A glycine, flanked by asparagine and serine in a surface loop, was the most distinctive residue of the site on this bacterial cupin domain-containing protein. With no side chain, it left the loop backbone open to close approach by the binder, a helical miniprotein of 77 residues. Every structure and every effect on binding described here was a computational judgement of a modelled interface, not a measurement.

Target sequence: MDIRRNGTSPSTSGPADYFTGNVRLDTPFKAEAPGRTGGAIVTFEPGARTAWHTHPLGQLVIVTAGLGWAQREGGPIEEIRPGDVVWFPPGEKHWHGATDRTAMTHVAIAEAENGSPVTWLEKVTDEQYHGKTA

Starting binder sequence: SEEDRNYSQKDMADLIEEFREFAEKYKNDPKKKKLLEKYEEELLDKAADFFMGFGDKDEVYEEAKELVEEAKEKVLN

Here is the predicted structure of the unmutated complex.
């Protein structure tokens, strides 16, 4: 049994290549081999979000605080709230982040395939983020 | 130079492929195969950090590259 205490690992910033706005990564975790699960606690400041991306084996997002937005390609922007369990199926192009007024924190969990749990695509523009051209 | 240090997702994927092609040459050598399996585990751990954006992306790539180089040295010596 391994307990990863929140606040005992240094916080890091989400890289600008993968995120817009201020994103903090806390409590990174990865399963030991042969397990492939990994993730972190991710906090988005208002206006911050991921780039468009896919997960080869899907992604669980469990919202723990604040209020967020998520969108699959070709779908509407959906609000996500604390206690929600969001499942992005394998290969589904999507993004998620905070709303433009509130921060959002979630747990992210994904499995790696061939060393990669994710494929990052283009940035989500301000127009797309506000629902104009998604 | 500074611009040479913005490693891409393709760079990491290519590094993993390079390692796997090298390791395939030794699949019938139990001692070297076991050693390379341990290096692959470490490499895939670094790759996951890179793709998920944990830590400094360029430093994570360089660490992964060092793992591949070390593995090759240990197998060839």
């Amino acid at each position: 049994m391994d307990i990863r205490r929140n606040g005992t690992s240094p916080s890091t910033s989400g890289p600008a290549d993968y995120f817009t706005g201020n994103v903090r990564l806390d409590t990174p975790f990865k399963a030991e081999a042969p397990g492939r699960t990994g993730g972190a606690i991710v906090t988005f400041e208002p206006g911050a979000r991921t780039a468009w991306h896919t997960h080869p084996l899907g992604q669980l997002v469990i919202v723990t605080a604040g209020l967020g937005w998520a969108q699959r390609e070709g779908g509407p922007i959906e609000e996500i709230r604390p206690g929600d369990v969001v499942w992005f199926p394998p290969g589904e192009k999507h993004w998620h982040g905070a709303t433009d007024r509130t921060a959002m924190t979630h747990v992210a969990i994904a499995e790696a395939e061939n060393g990669s749990p994710v494929t990052w695509l283009e940035k989500v523009t301000d127009e797309q983020y506000h629902g104009k051209t998604a | 130079s500074e611009e040479d240090r913005n490693y891409s997702q393709k760079d990491m994927a290519d590094l993993i492929e390079e390692f796997r092609e090298f390791a395939e040459k030794y699949k019938n050598d139990p001692k070297k195969k076991k050693l390379l399996e341990k290096y692959e585990e470490e490499l895939l751990d670094k790759a996951a950090d890179f793709f998920m954006g944990f830590g400094d992306k360029d430093e994570v790539y360089e660490e992964a590259k060092e793992l591949v180089e070390e593995a090759k040295e240990k197998v060839l010596n």

That glycine, G115, lay in a target loop that included N114, S116 and P117 and led toward W120. From the binder's first helix, Q9 hydrogen-bonded to the backbone of W120, and R20 to N114. On its second helix, L44, A47, F51 and M52 packed along the loop, while D45 and D49 formed salt bridges with target K30. Each candidate was compared with the parent sequence, meaning the best design up to that point. Mutations always refer to the binder.

Carrying L44F, the first candidate was predicted to bind better than the parent sequence. Leucine on the second helix had rested against target G115, whereas phenylalanine covered both G115 and N114. A flat ring probably suited the exposed backbone there. The mutation was retained.

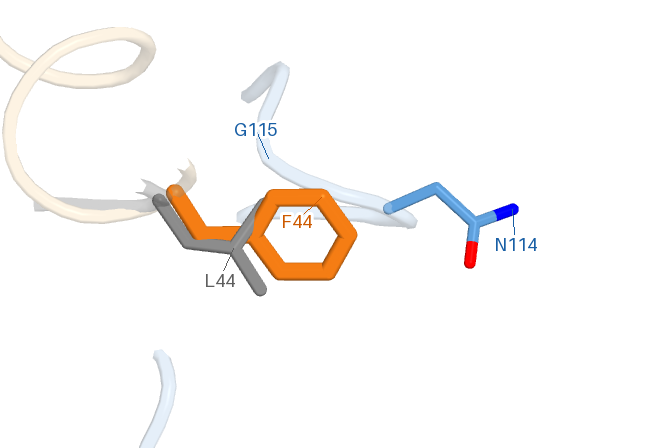
L44F beside target N114 and G115, with the old side chain in gray, the new one in orange and target residues in blue. Dashes in these pictures mark polar contacts in a single prediction; the text follows the consensus of the predictions, so the two can differ.

R20N, on the first helix, improved predicted affinity and was also carried forward. Arginine and asparagine both hydrogen-bonded to target N114, so the contacts alone did not explain the gain. A short, neutral amide may have made the bond with less flexibility to give up.

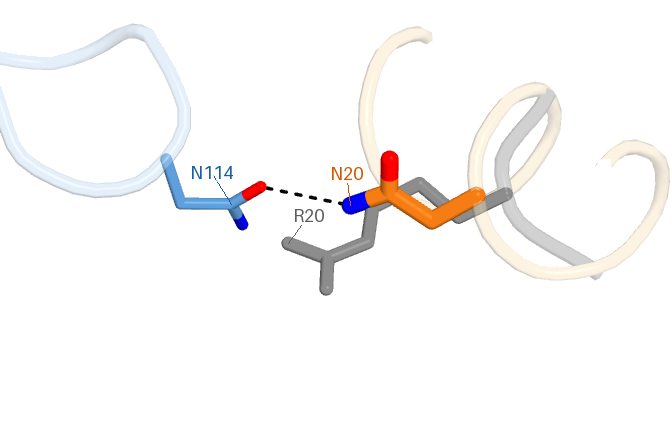
R20N with target N114.

A48W could be called a winner for predicted binding. Alanine on the second helix had only grazed target K30, G115 and P117. Tryptophan packed against K30, T37, G38, A110, A112 and P117, suggesting that its broad ring filled a vacant hollow lined largely by small residues. Binder I16 also gained contact with G115, and M52 with V118, although F50 lost a backbone hydrogen bond to Y18. W48 joined the parent sequence.

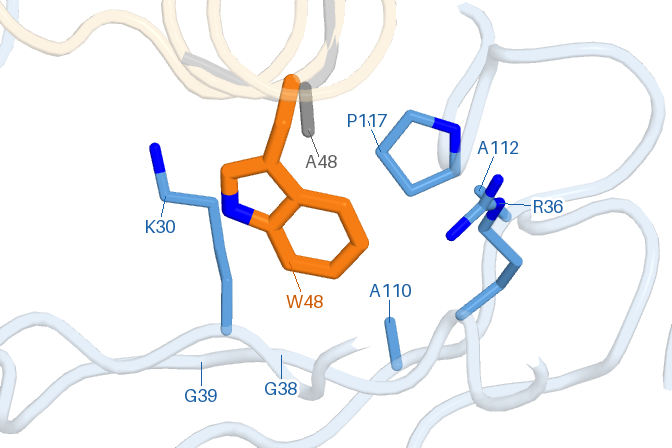
A48W among target K30, R36, G38, G39, A110, A112 and P117.

With I16V, the binder was expected to bind worse than the parent sequence. Isoleucine on the first helix had packed against target G115, but valine, a carbon shorter, scarcely reached the loop. A new salt bridge between binder E40 and target R36 apparently did not compensate, and I16 was kept.

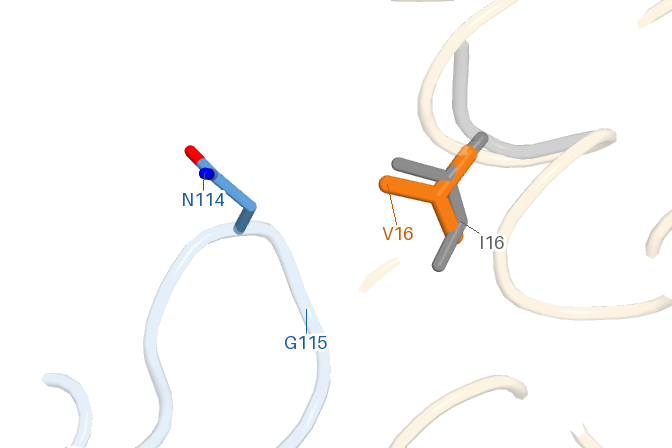
I16V near target N114 and G115.

A13K left predicted affinity about where it was. Alanine on the first helix had made no lasting contact, and lysine added a hydrogen bond to target T119. Such a bond from a flexible side chain may gain little over bonds to water. The mutation was not adopted.

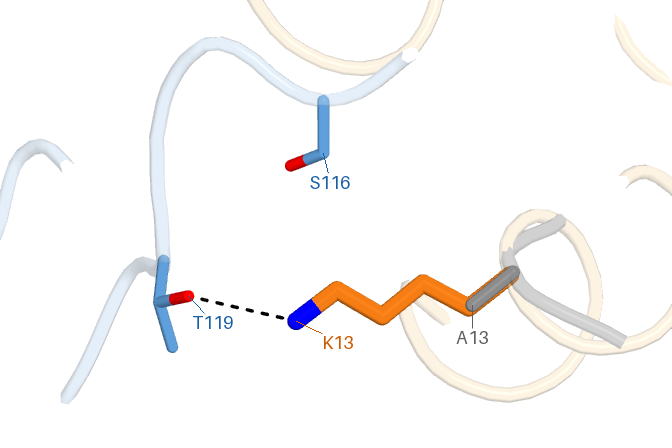
A13K with target S116 and T119.

E40W was likewise judged neutral in the predictions. Glutamate on the second helix had brushed target R36, while tryptophan lay against N114 and G115. Meanwhile, binder E41 lost contact with A33, D45 lost its backbone hydrogen bond to K30, and W48 left A110. Gains and losses seemed to cancel, and the parent sequence stood.

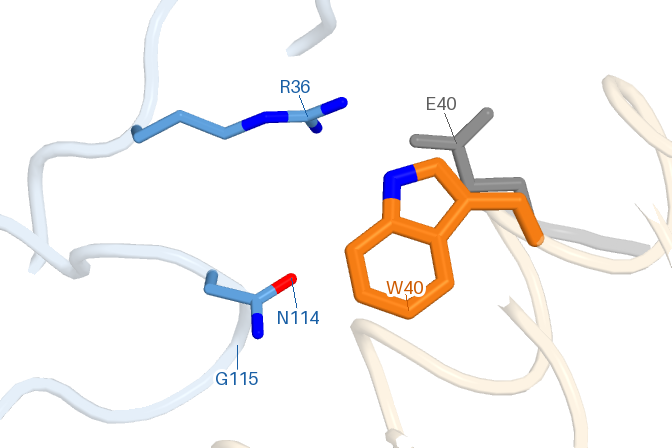
E40W with target R36, N114 and G115.

Carrying I16V and L35I together, the next candidate was predicted to bind worse than the parent sequence. Valine again gave up the packing on target G115 and only skimmed N114. Position 35, on the second helix, had no consistent target contact with either residue. Since I16V had been unfavorable alone, it was the likelier cause. Neither mutation was kept.

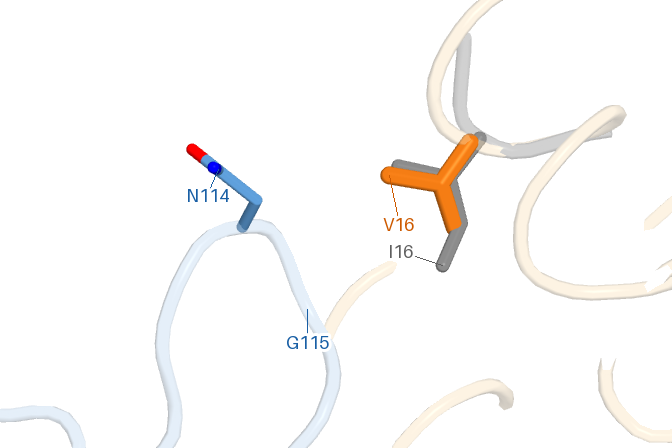
I16V, from the candidate that also carried L35I, near target N114 and G115.

G53Y, in the loop after the second helix, weakened predicted affinity and was discarded. Glycine had sat lightly against target S13, P15, Y18 and L25. Tyrosine packed on P15 and Y18, and the salt bridge from binder E40 to R36 appeared, so the contacts offered no clear reason for the decline. The binder's loop may have needed glycine's small size or backbone freedom.

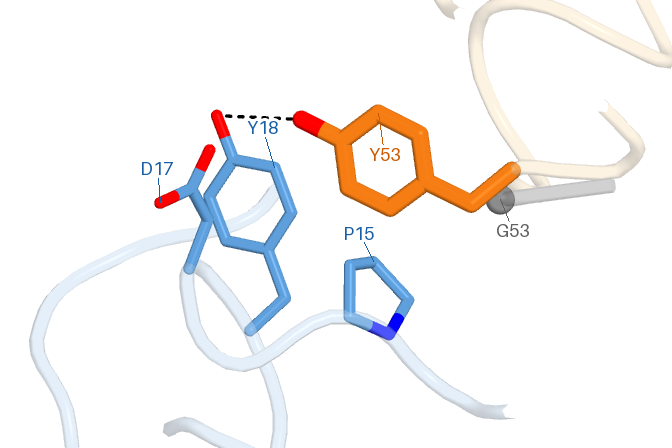
G53Y with target P15, D17 and Y18.

The pair F44R and A47M, both on the second helix, lost by a wide margin in predicted binding and was rejected. In this parent sequence F44 packed against target R36, whereas arginine made only glancing contact with N114 and G115. Methionine pressed on G115, which alanine had just touched, but binder I16 and F51 lost their packing there and E41 left A33. New contacts from binder F50 and K57 around target Y18 did not make up for this. Charge repulsion from R36 and crowding at G115 were both plausible, and the two mutations could not be separated.

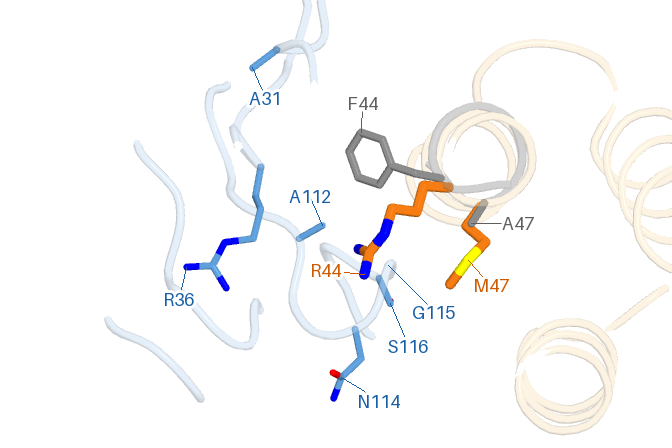
F44R and A47M with target A31, R36, A112, N114, G115 and S116.

With D45Y, the binder was modelled as binding worse than the parent sequence. Aspartate on the second helix had held target K30 through a salt bridge and a backbone hydrogen bond, and tyrosine merely lay against it. The lysine appeared to favor an acidic partner here, and D45 stayed.

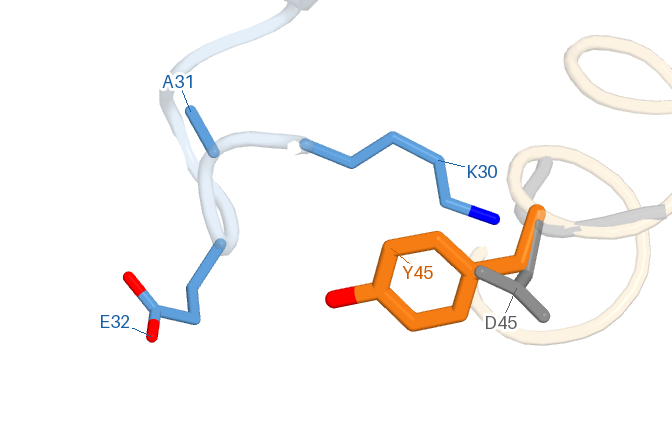
D45Y with target K30, A31 and E32.

F51H combined with A64V raised predicted affinity, and both entered the parent sequence. Phenylalanine on the second helix had packed on target G115, S116 and P117. Histidine packed only on S116 but preserved the backbone hydrogen bond to W120. Binder Q9 exchanged its packing on W120 for a hydrogen bond to the V118 backbone, I16 shifted from G115 to N114, and E40 paired with R36, while W48 left A110. A smaller, more polar ring may have let the first helix settle differently against the loop. However, V64, on the third helix and without steady target contact, could have contributed through the binder's fold, so neither mutation could be credited alone.

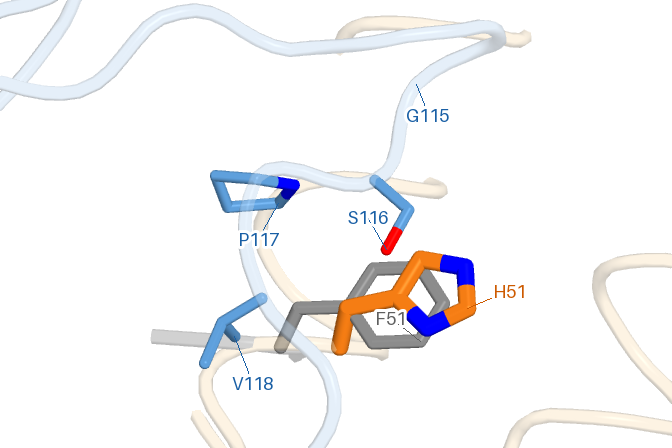
F51H, from the candidate that also carried A64V, with target G115, S116, P117 and V118.

F44N with W48Y could be called neutral for predicted binding, and was not taken forward. Asparagine still packed on target N114 and G115 but lost R36, as did binder E40. Tyrosine gave up T37 and G38, yet kept K30, A112, P117 and the backbone-to-backbone hydrogen bond from position 48 to G115. The smaller ring apparently covered enough of the hollow, at least in this combination.

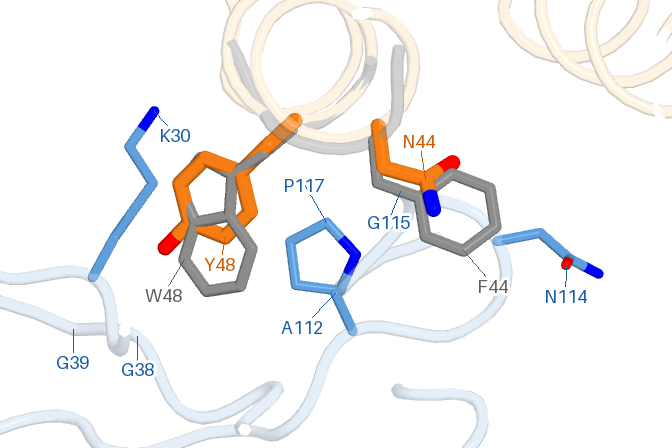
W48Y and F44N with target K30, G38, G39, A112, N114, G115 and P117.

Carrying N77Q, the binder was predicted to bind much like the parent sequence. Neither amide at this C-terminal position made lasting contact with the target, and N77 remained.

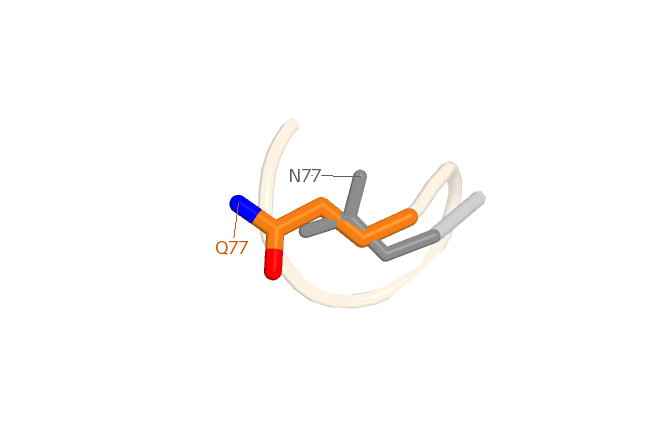
N77Q, with no target residue close enough to be drawn.

W48S together with H51F sharply weakened predicted affinity. Serine kept the backbone hydrogen bond to target G115 but none of tryptophan's packing. Phenylalanine regained G115 and P117, and a few other contacts appeared, including binder F50 with Y18. On the first helix, however, Q9 lost its bond to V118, and both I16 and N20 let go of N114. Emptying the hollow was probably costly, although the reversion at position 51 may have shared the blame. Both mutations were dropped.

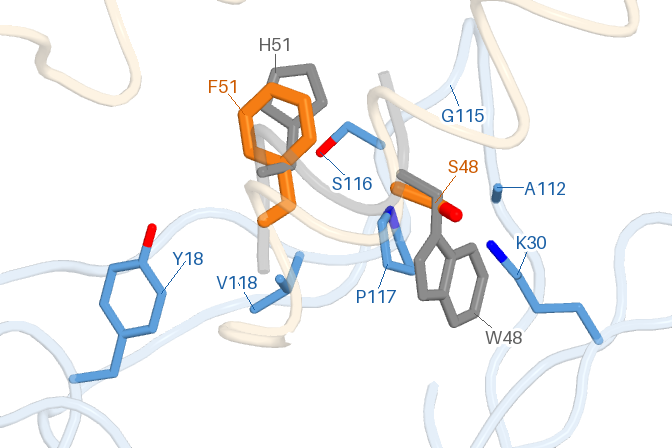
W48S and H51F with target Y18, K30, A112, G115, S116, P117 and V118.

F44Y came out as neutral for predicted binding and was not retained. Tyrosine packed on target R36, N114 and G115 just as phenylalanine had, although binder W48 lost contact with T37. The added hydroxyl seemed to offer nothing further.

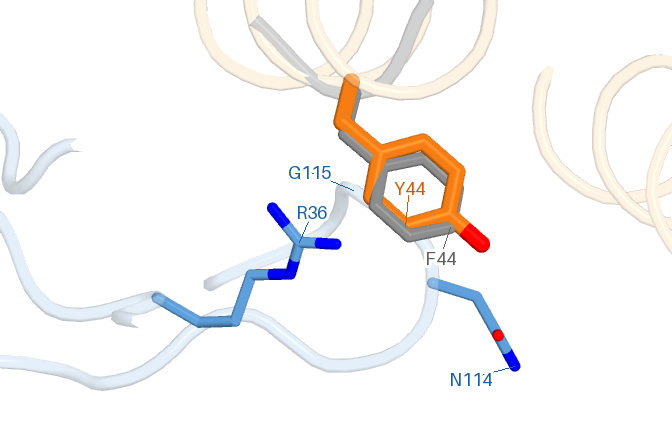
F44Y with target R36, N114 and G115.

With H51L, the binder was expected to bind worse than the parent sequence. Leucine kept target S116 and the backbone bond to W120 and added P117, while binder Q9 and W48 also gained packing. Yet Q9 again lost its bond to V118, and I16 and N20 lost N114, just as in the candidate with phenylalanine restored. This suggested that a purely nonpolar side chain here disturbed the seating of the first helix. H51 was kept.

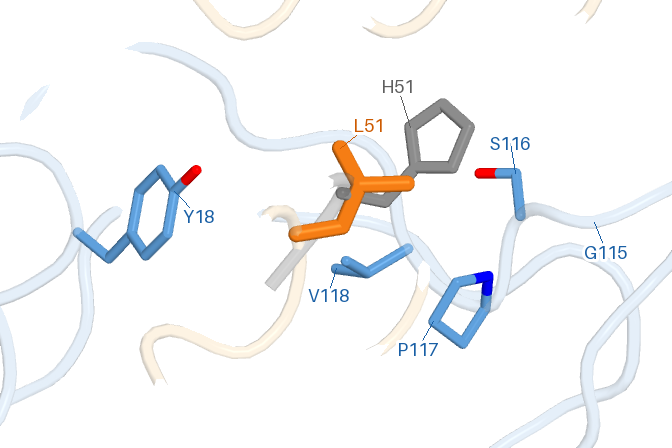
H51L with target Y18, G115, S116, P117 and V118.

The reversion F44L left predicted affinity essentially unchanged, and F44 stayed. Leucine still covered target N114 and G115, though both it and binder E40 lost R36. The earlier advantage of phenylalanine thus seemed to depend on the surrounding sequence, and contact with R36 appeared dispensable.

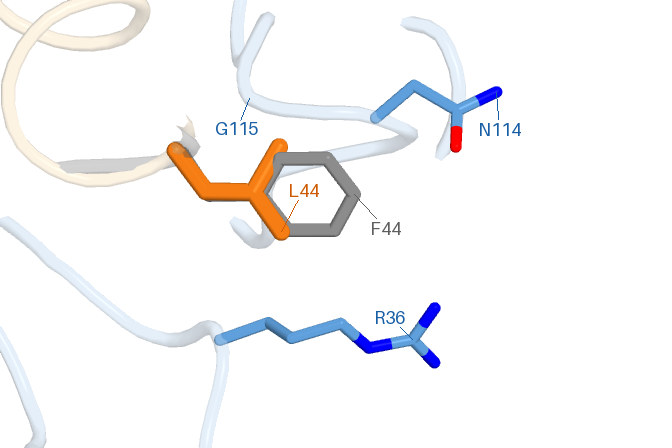
F44L with target R36, N114 and G115.

H51Q with M52T, adjacent on the second helix, ranked as a heavy loser for predicted binding and was set aside. Glutamine reproduced histidine's contacts with target S116 and W120, and threonine touched P117 as methionine had. Binder E40 and F44 lost R36, while F54 gained P28. These modest shifts did not account for so large a decline. Threonine, short and branched near the backbone, may have suited the helix poorly, but it was not tested alone.

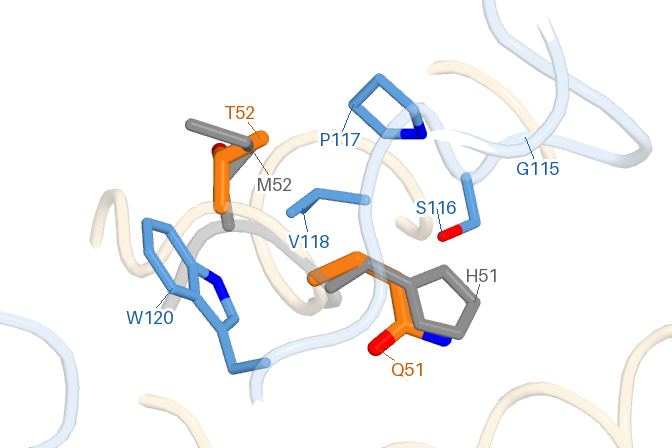
H51Q and M52T with target G115, S116, P117, V118 and W120.

Carrying F44S, the binder was predicted to bind worse than the parent sequence, and the mutation was not kept. Serine gave up the packing on target R36 and N114 and hardly reached G115, while binder W48 lost T37. Given the tolerance for tyrosine, leucine and, alongside W48Y, asparagine, covering N114 and G115 appeared to matter more than having a ring.

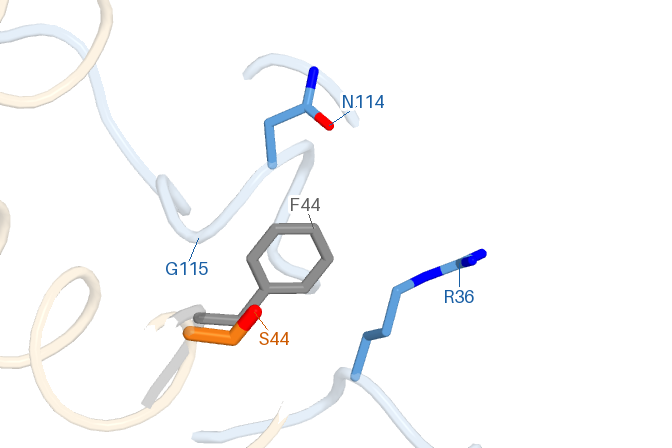
F44S with target R36, N114 and G115.

The best design overall carried R20N, L44F, A48W, F51H and A64V. It was predicted to bind far better than the starting binder, with a confidently modelled interface.

Final binder sequence: SEEDRNYSQKDMADLIEEFNEFAEKYKNDPKKKKLLEKYEEELFDKAWDFHMGFGDKDEVYEEVKELVEEAKEKVLN

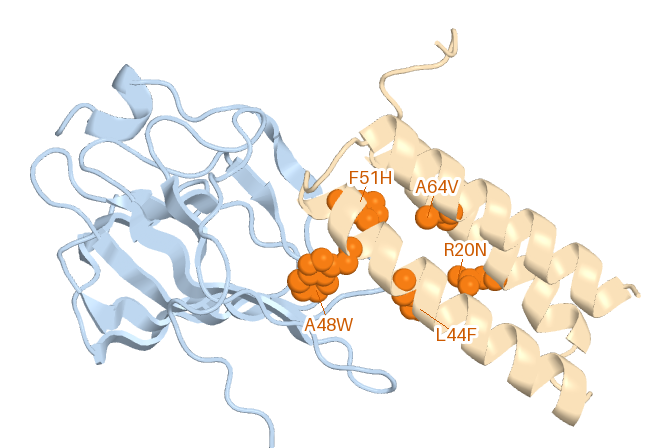
The whole final complex, with the target in pale blue, the binder in pale orange and the side chains that differ from the start as orange spheres.

Overall, the predictions favored a binder that enclosed the target's N114 to P117 loop and filled the hollow beside it. Binder position 48 called for a large aromatic residue against target K30, A112 and P117, with tryptophan preferred to alanine and tyrosine tolerated alongside F44N. Position 44 needed an uncharged side chain that covered N114 and G115, such as phenylalanine, tyrosine or leucine. On the first helix, isoleucine at 16 and asparagine at 20 were favored against N114, while the unvaried Q9 bonded to the backbone of V118 and W120. Histidine at 51 was preferred to leucine, and aspartate at 45, with D49 nearby, supplied a charge partner for K30.

The predictions disfavored shortening positions 16 or 44 until they no longer reached the loop, replacing D45 or G53 with tyrosine, and the pairs F44R with A47M, W48S with H51F, and H51Q with M52T. New contacts at positions 13 and 40 brought no computed benefit, so added bulk appeared most useful where it filled empty space without displacing its neighbors.